# An antibody Fv against an HMA domain-containing protein

The target was the HMA domain-containing protein of Sulfodiicoccus acidiphilus: MSEFRAELTVTDVTCDRCARRVEEALKSLEGVREVKVELLPSGRALVSLSLTRELGEDLIREALRNASAGTRHNYTILHYTVVG

The starting Fv, with heavy (HC) and light (LC) chains each numbered sequentially, was: VH: QVQLTESGPGLVAPSQSLSITCTVSGFSLSKANVHWVRQPPGKGLEWLVVIKYNDSKLYNSALKSRLSISKDNSKSQVFLKMNSLQTDDTAMYYCARIGFETYWGQGTTLTVSS VL: DIELTQSPATLSVTPGDSVSLSCRASQSYDGVVHWYQQKSHESPRLLIKYTDVLESGIPSRFSGSGSGTDFTLSINSVETEDFGMYFCQQYYRNILTFGGGTKLEIK

A model of the two together, with the target as the first chain:
């Protein structure tokens, strides 16, 4: 049961492989119940999260940075919004 | 279906206070952030305040000494109060749910005139 | 505080023209902007969220782009129902800021 919803845009998510990498990284965070990733024409992704607790933007940013480490990509957050 | 409806006094004298109510339906105030935005006649949009899902509040810094906001989740109502009204507070006042899904009320006109 | 400057203030076009509306932020942020349309006597209508994400039900002739301080709303082949006011909006440190607007009018 999620108690929070979050939405963010992420840079440099250019293909299905990137989308899966982002999904897996965010799903591994404590409190994340569901992750949806929609690829956008601009090489960005719109990411929707179902959460059991509020997550700080910094935790998500670090998870994305780690997911892009060792790749030629750099996944960063442009905007992060959360509601209960 | 989601609706927001503003109701207010219409006409108020200078130096008095404004009280406007936003009544919402189709969603819970405990799951949404509700904003107040005003628009003077023929001019642009000015953000006033937000009351968030968790009851935290952020105010337009230029107006915060005159503004207060509260809500009653059980009545599905958000309340805006503005003190020390002047003629340049004349505007259309909107409440809006912004973020994820965005919905605006129809607005309520406030005229401040002697 | 951040200011959003929209230009031009008025844009006069003939239906079928393609146009671009500018929104510039006073400070450089790796943020996004949202775009609204407002017709006379109506509430604002969200067109584009997160700089380049088209809101559901909005025609594909609308698109958004930009980064840093410079953002653009583009309308490919303007239609008669597109005339009205356009506002950009940004979150900055959890507060909401609107641009001054661009009026799109028939030439």
């Amino acid at each position: 049961m999620s108690e929070f919803r979050a939405e963010l845009t992420v840079t440099d998510v250019t293909c299905d492989r990137c989308a899966r990498r982002v999904e897996e990284a965010l799903k591994s965070l404590e409190g994340v119940r569901e992750v949806k990733v929609e690829l956008l024409p601009s090489g960005r992704a719109l990411v929707s999260l179902s959460l059991t607790r509020e997550l700080g933007e910094d935790l998500i940013r670090e998870a994305l940075r780690n997911a892009s480490a060792g790749t030629r990509h750099n996944y960063t957050i442009l905007h992060y919004t959360v509601v209960g | 279906q989601v609706q927001l409806t503003e109701s207010g006094p219409g006409l108020v004298a200078p130096s008095q206070s404004l009280s406007i109510t936003c009544t919402v339906s189709g969603f819970s105030l405990s799951k949404a952030n509700v904003h107040w935005v005003r628009q003077p006649p023929g001019k642009g949009l000015e953000w006033l305040v937000v009351i968030k899902y968790n009851d935290s509040k952020l105010y337009n810094s230029a107006l915060k000494s005159r503004l207060s906001i509260s809500k009653d989740n059980s009545k599905s109502q958000v309340f805006l109060k503005m003190n020390s009204l002047q003629t340049d507070d004349t505007a259309m006042y909107y409440c809006a749910r912004i973020g994820f899904e965005t919905y605006w009320g129809q607005g309520t006109t406030l005229t401040v005139s002697s | 505080d951040i200011e959003l400057t929209q230009s031009p203030a008025t844009l006069s076009v003939t239906p079928g023209d393609s146009v671009s509306l500018s929104c510039r932020a006073s400070q450089s942020y790796d943020g996004v902007v949202h775009w609204y349309q407002q017709k006379s006597h109506e509430s604002p209508r969200l067109l584009i969220k997160y700089t380049d994400v088209l809101e559901s039900g909005i025609p594909s002739r609308f698109s958004g782009s930009g980064s840093g301080t410079d953002f653009t709303l583009s309308i490919n082949s303007v239609e008669t129902e597109d005339f009205g006011m356009y506002f950009c909006q940004q979150y900055y440190r959890n507060i909401l800021t609107f641009g001054g607007g661009t009026k799109l009018e028939i030439k």

Every structure and outcome described here was predicted by computation rather than measured.

## The CDR2 loops

The first candidate changed LC Asp52, which grazed target Leu40 and Ser42, to Asn. It scored far below the parent sequence and could not be placed reliably on the target. Asn keeps the size of Asp but lacks its charge, so an attraction to nearby target Arg44 may have been lost.

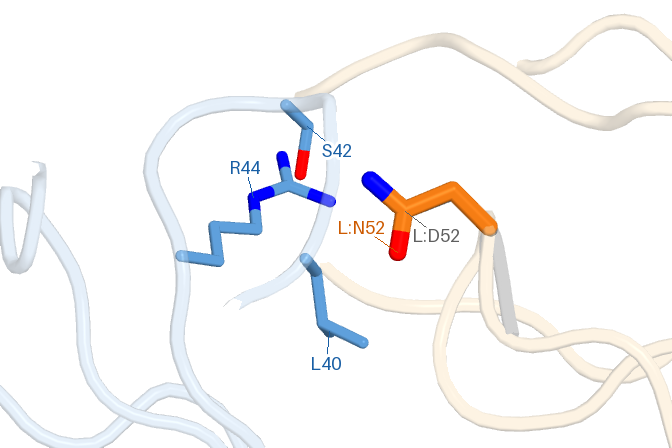
LC Asp52 to Asn, overlaid on the parent pose near target Leu40, Ser42 and Arg44, with the old side chain gray, the new orange and target residues blue. These views use one predicted model apiece and draw its polar contacts as dashes; the text counts only contacts that most of the models share.

The next combined HC Tyr53 to Trp, HC Arg97 to Leu and LC Tyr91 to His. HC Tyr53 had touched target Phe4, Val83 and Gly84 and hydrogen-bonded to Glu54, HC Arg97 lay near the like-charged target Arg5, and LC Tyr91 rested on target His79. The candidate fell far below the parent sequence. No credible pose emerged to show which edit was responsible.

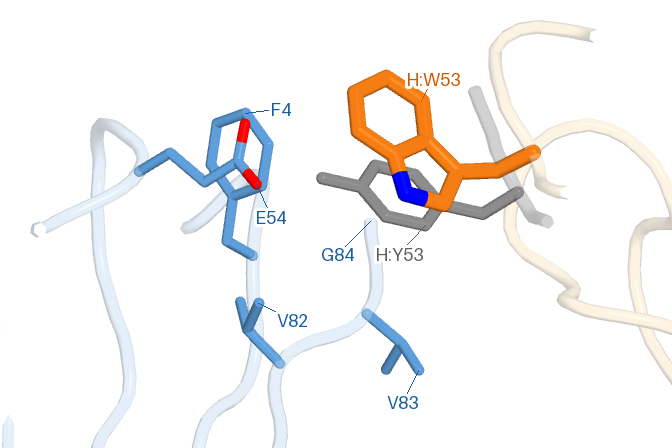
HC Tyr53 to Trp, overlaid on the parent pose near target Phe4, Glu54 and Val83.

## Around target Leu78 to Val83

HC Gly99 to Ser, LC Gly31 to Leu and LC Tyr91 to Asp came together. The first position had no lasting contact, the second brushed target Leu78, and the third met target His79. Scoring above the parent sequence, this candidate replaced it. HC Ser99 now touched target Thr81 and LC Asp30 reached target Leu78, while neither new LC residue held a steady contact. The credit could not be divided among the edits.

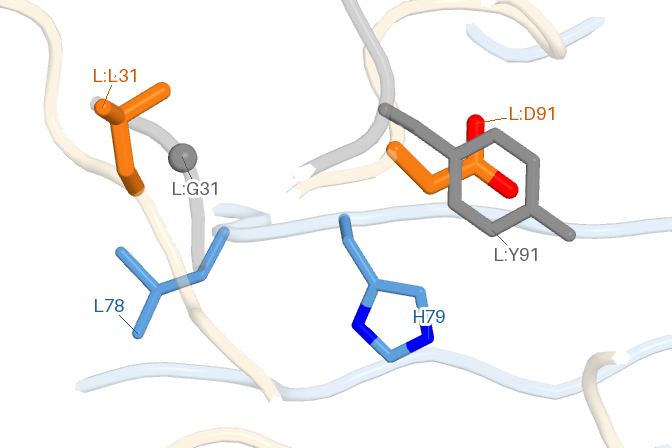
LC Tyr91 to Asp and LC Gly31 to Leu, with target Leu78 and His79.

LC Asp30, now against target Leu78, was changed to Tyr. The candidate scored about level with the parent sequence and was not kept. The ring only skimmed that leucine, apparently adding little useful surface.

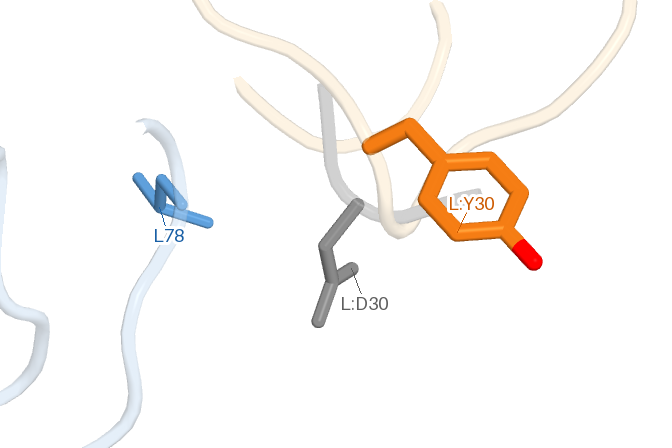
LC Asp30 to Tyr, with target Leu78.

LC Asp30 to Tyr was then paired with HC Ser30 to Arg, at a position just reaching target Gly84. The pair scored above the parent sequence and was carried forward. In a shifted pose, LC Tyr30 lay against target His79 and Tyr80 and hydrogen-bonded to the latter's backbone. New hydrogen bonds joined the HC Lys31 backbone to target Arg5 and HC Asn33 to the target Val82 backbone. Since the tyrosine alone had not helped, the arginine seemed to matter, though its marginal contact with target Gly84 did not explain how.

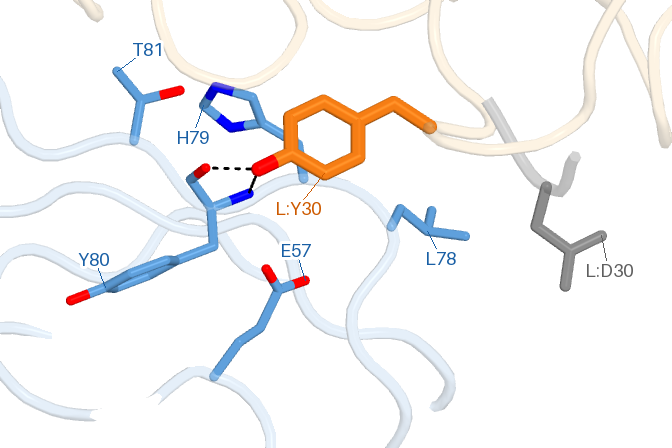
LC Asp30 to Tyr, with the old binder overlaid on the new pose near target Leu78, His79 and Tyr80.

HC Asn33, which touched target Val83 besides bonding to Val82, became Ser. This scored far below the parent sequence. Ser lost the bond and scarcely reached the target, probably being too short, and the hydrogen bonds from HC Lys31 and LC Tyr30 also disappeared.

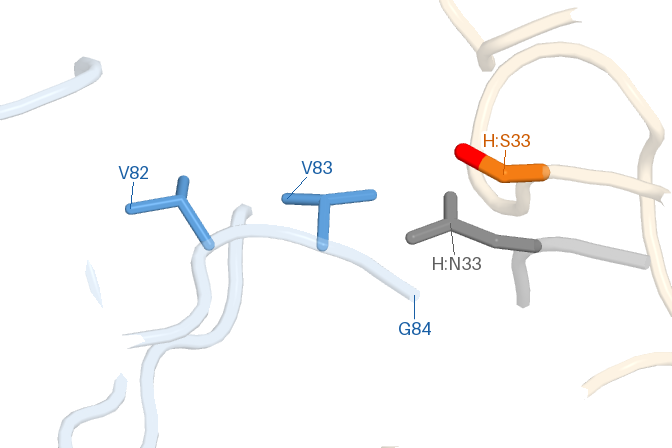
HC Asn33 to Ser, with target Val82, Val83 and Gly84.

HC Ser99, which in this pose sat against target Val83, was returned to Gly. The result was far below the parent sequence. Gly only brushed target Glu7 and Val83, and HC Lys31 lost its bond to target Arg5. This pose may have relied on the serine for packing or for restraining CDR-H3.

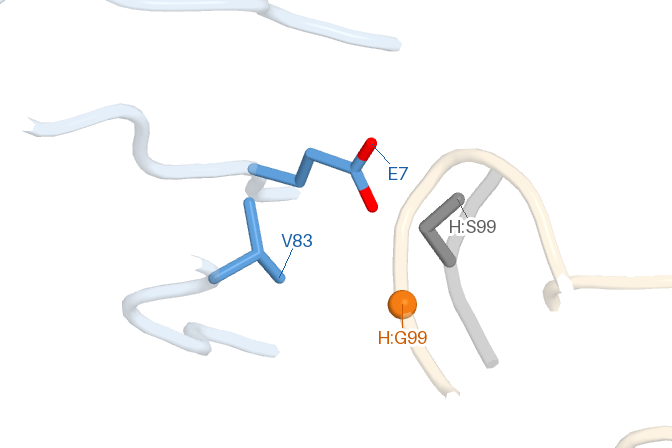
HC Ser99 to Gly, with target Glu7 and Val83.

## Light-chain contacts with target Leu40 and Leu78

LC Val53 to Lys replaced a side chain resting on target Leu40. The candidate scored below the parent sequence. The Fv took a different pose, with the lysine forming a salt bridge to target Glu38, which apparently did not compensate for the lost hydrophobic fit.

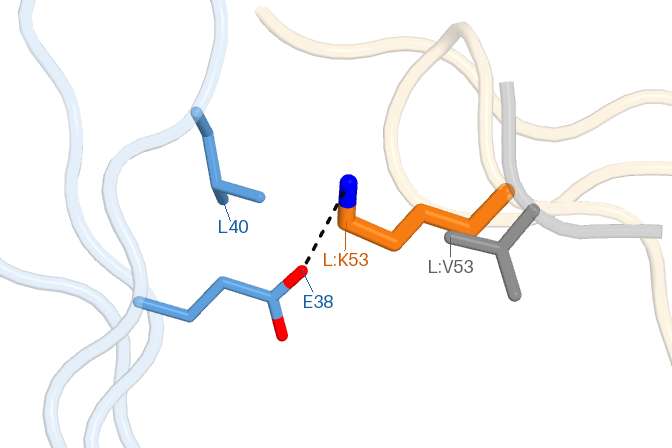
LC Val53 to Lys, with the old binder overlaid on the new pose near target Glu38 and Leu40.

LC Leu31, which by now met target Leu78 through both packing and a hydrogen bond between backbones, was changed to Met. This edit scored below the parent sequence. Met held no lasting contact, and the pose shifted, breaking the bonds from HC Lys31 and HC Asn33. Branched Leu may have supported that arrangement better than flexible Met.

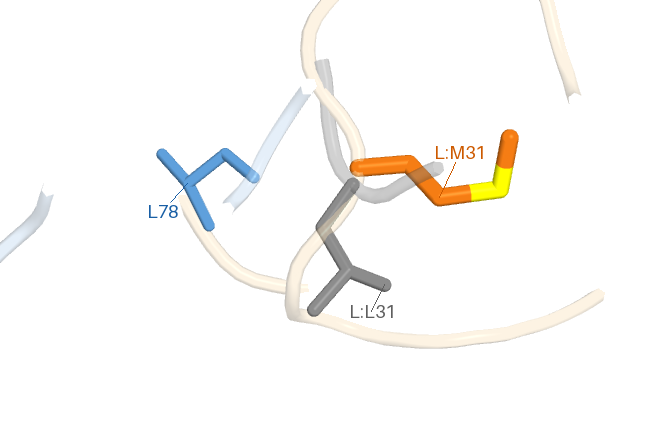
LC Leu31 to Met, with target Leu78.

## Across the target's strands

One candidate joined HC Tyr53 to Ser, HC Arg97 to Asp and HC Phe100 to His. The tyrosine had covered target Phe4, Val82 and Gly84, and the arginine neighbored target Arg5. The phenylalanine had touched target Glu7, Leu46 and Val47, its backbone bonding to the glutamate. The combination scored far below the parent sequence. HC Ser53 hydrogen-bonded to the target Gly84 backbone, HC His100 touched and bonded to target Glu7, and HC Asp97 had no steady partner. These polar contacts probably could not replace the broader aromatic packing.

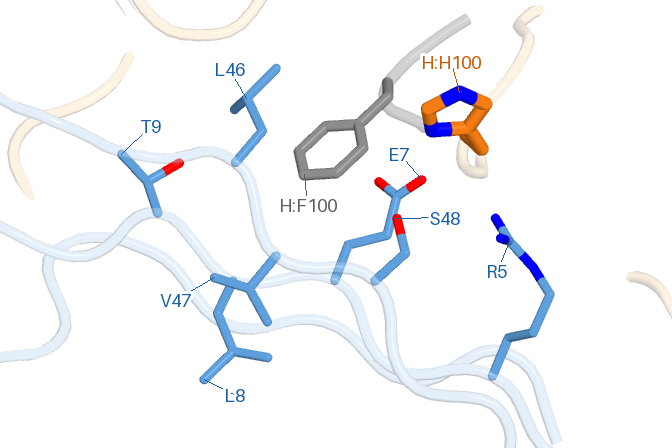
HC Phe100 to His, with target Glu7, Leu46 and Val47.

Next came LC Leu31 to Phe, LC Val53 to Thr and LC Asp91 to Lys, at positions touching target Leu78, Leu40 and, faintly, Thr81. Together they scored far below the parent sequence and gave no dependable pose. Added bulk, added polarity or reversed charge could each have contributed.

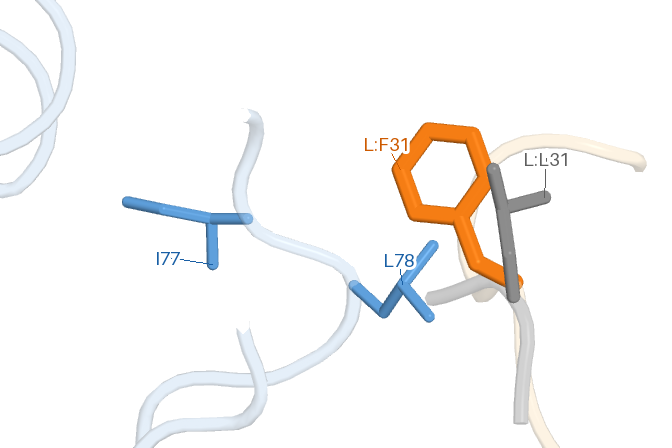
LC Leu31 to Phe, overlaid on the parent pose near target Ile77 and Leu78.

HC Arg97 to Lys, beside target Arg5, was combined with HC Ser99 to Gly, against target Val83. The pair landed far below the parent sequence. Lys found no steady partner, Gly grazed target Glu7, and the bonds from HC Lys31 and LC Tyr30 were lost. The glycine edit alone had caused a similar fall, leaving the lysine's effect unclear.

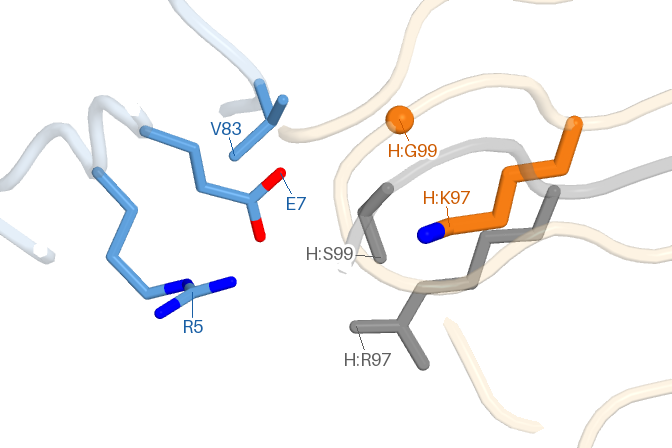
HC Ser99 to Gly and HC Arg97 to Lys, with target Arg5, Glu7 and Val83.

LC Tyr50, which lay against target Leu46 and His79 and bonded through its backbone to target Arg44, became Glu. The candidate scored far below the parent sequence, and its placement was uncertain. Likely causes were the missing ring and a new negative charge near target Glu7.

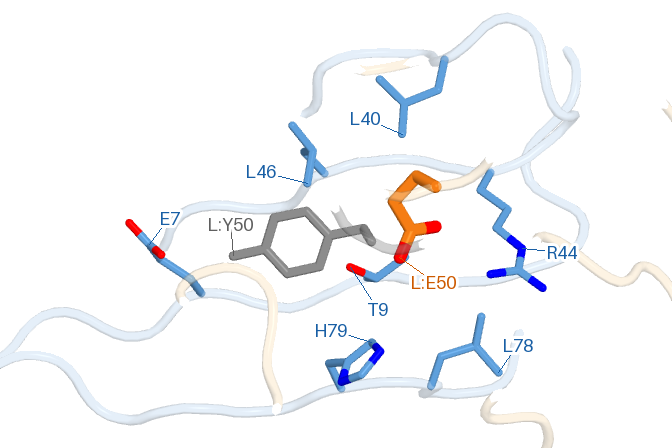
LC Tyr50 to Glu, with target Glu7, Arg44, Leu46 and His79.

## The CDR3 loops and their neighbors

HC Phe100 to Asn and LC Asn94 to Phe altered, respectively, the ring on target Glu7, Leu46 and Val47 and a residue hydrogen-bonded to the target Val82 backbone. This candidate came in far below the parent sequence, with no trustworthy pose. Either lost packing or a lost polar link might have been responsible.

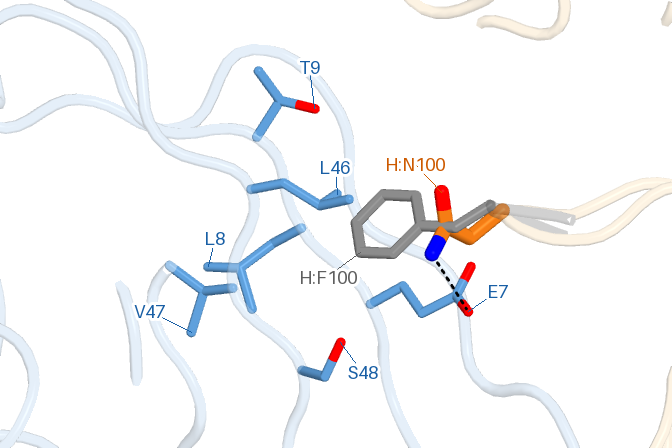
HC Phe100 to Asn, with target Glu7, Leu46 and Val47.

LC Tyr92, which had no persistent target contact, was changed to Arg. The candidate scored above the parent sequence and succeeded it. Arg only brushed target Leu78, but the pose shifted: HC Lys31, HC Tyr53 and HC Phe100 regained their starting contacts with target Gly84, Val83 and Arg5, respectively, while the hydrogen bonds from HC Lys31 and HC Asn33 vanished. The same exchange had accompanied the lower-scoring LC Leu31 to Met, so these contacts alone did not explain the gain.

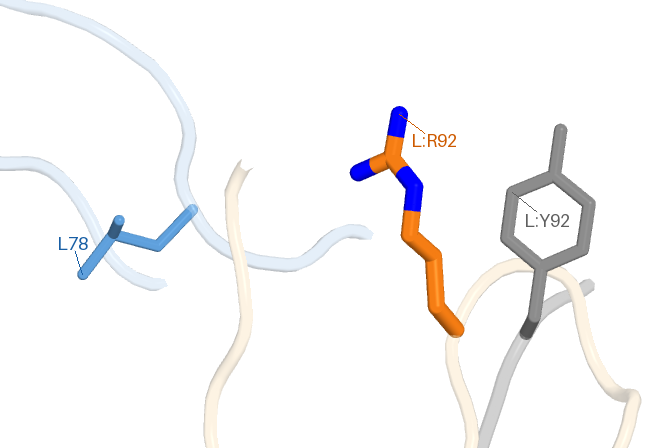
LC Tyr92 to Arg, with target Leu78.

LC Asp91, now touching and hydrogen-bonded to target His79, was returned to Tyr. The reversion scored far below the parent sequence. Tyr lay against target Thr81 instead, suggesting that a small acceptor for the histidine suited this site better than a large ring.

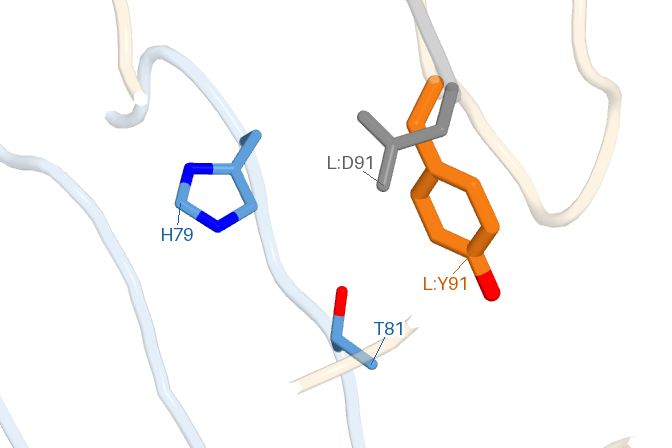
LC Asp91 to Tyr, with target His79 and Thr81.

Another candidate combined HC Lys52 to Leu, HC Ser99 to Gly and LC Tyr30 to Asn. The lysine had no steady contact, the serine now only grazed target Thr81, and the tyrosine rested on target Leu78. It scored roughly even with the parent sequence, which was retained. The replacements kept the same contacts, and HC Tyr53 gained target Val82. Gly was perhaps tolerated because the serine no longer leaned on target Val83, although the other edits could have offset a loss.

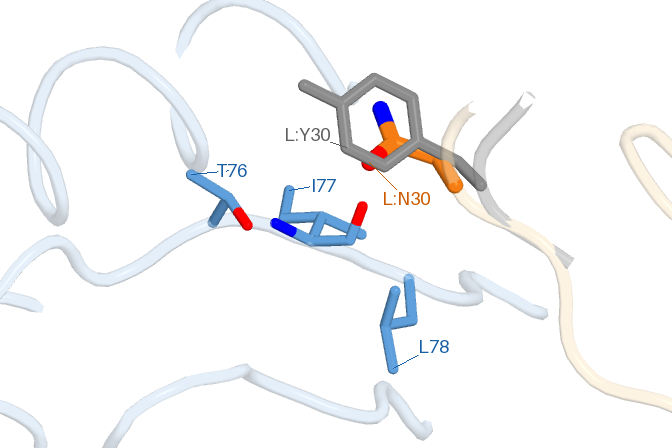
LC Tyr30 to Asn, with target Thr76, Ile77 and Leu78.

## The whole interface

The best design was the candidate that introduced LC Tyr92 to Arg. It also carried HC Ser30 to Arg, HC Gly99 to Ser, LC Asp30 to Tyr, LC Gly31 to Leu and LC Tyr91 to Asp. It scored far above the starting Fv, and its interface was predicted with moderate confidence.

Its sequence was: VH: QVQLTESGPGLVAPSQSLSITCTVSGFSLRKANVHWVRQPPGKGLEWLVVIKYNDSKLYNSALKSRLSISKDNSKSQVFLKMNSLQTDDTAMYYCARISFETYWGQGTTLTVSS VL: DIELTQSPATLSVTPGDSVSLSCRASQSYYLVVHWYQQKSHESPRLLIKYTDVLESGIPSRFSGSGSGTDFTLSINSVETEDFGMYFCQQDRRNILTFGGGTKLEIK

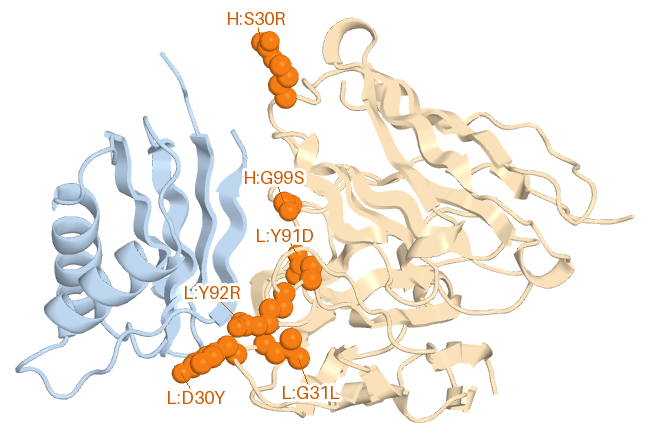
The final complex, with the target pale blue, the binder pale orange and side chains differing from the start as orange spheres.

The predictions favored aromatic side chains across the target's strands: LC Tyr50 on target Glu7, Thr9, Leu46 and His79, HC Phe100 on target Arg5 through Glu7, Thr81 and Val83, and HC Tyr53 on target Phe4, Val83 and Gly84. Of these, only LC Tyr50 was tested alone. They also favored acidic side chains with suitable partners, namely LC Asp52 by target Ser42 and Arg44 and LC Asp91 by target His79, and the small hydrophobic LC Val53 against target Leu40. HC Glu101, never edited, formed a salt bridge with target Arg5.

Arginines at HC position 30 and LC position 92 were favored despite little direct contact. Preferences for HC Asn33, HC Ser99 and LC Leu31 were seen in one pose and might not transfer to another, while LC position 30 appeared tolerant. The predictions argued against trading the central rings for polar residues, neutralizing LC Asp52, restoring a ring at LC position 91, or giving up the contact with target Leu40 for a salt bridge.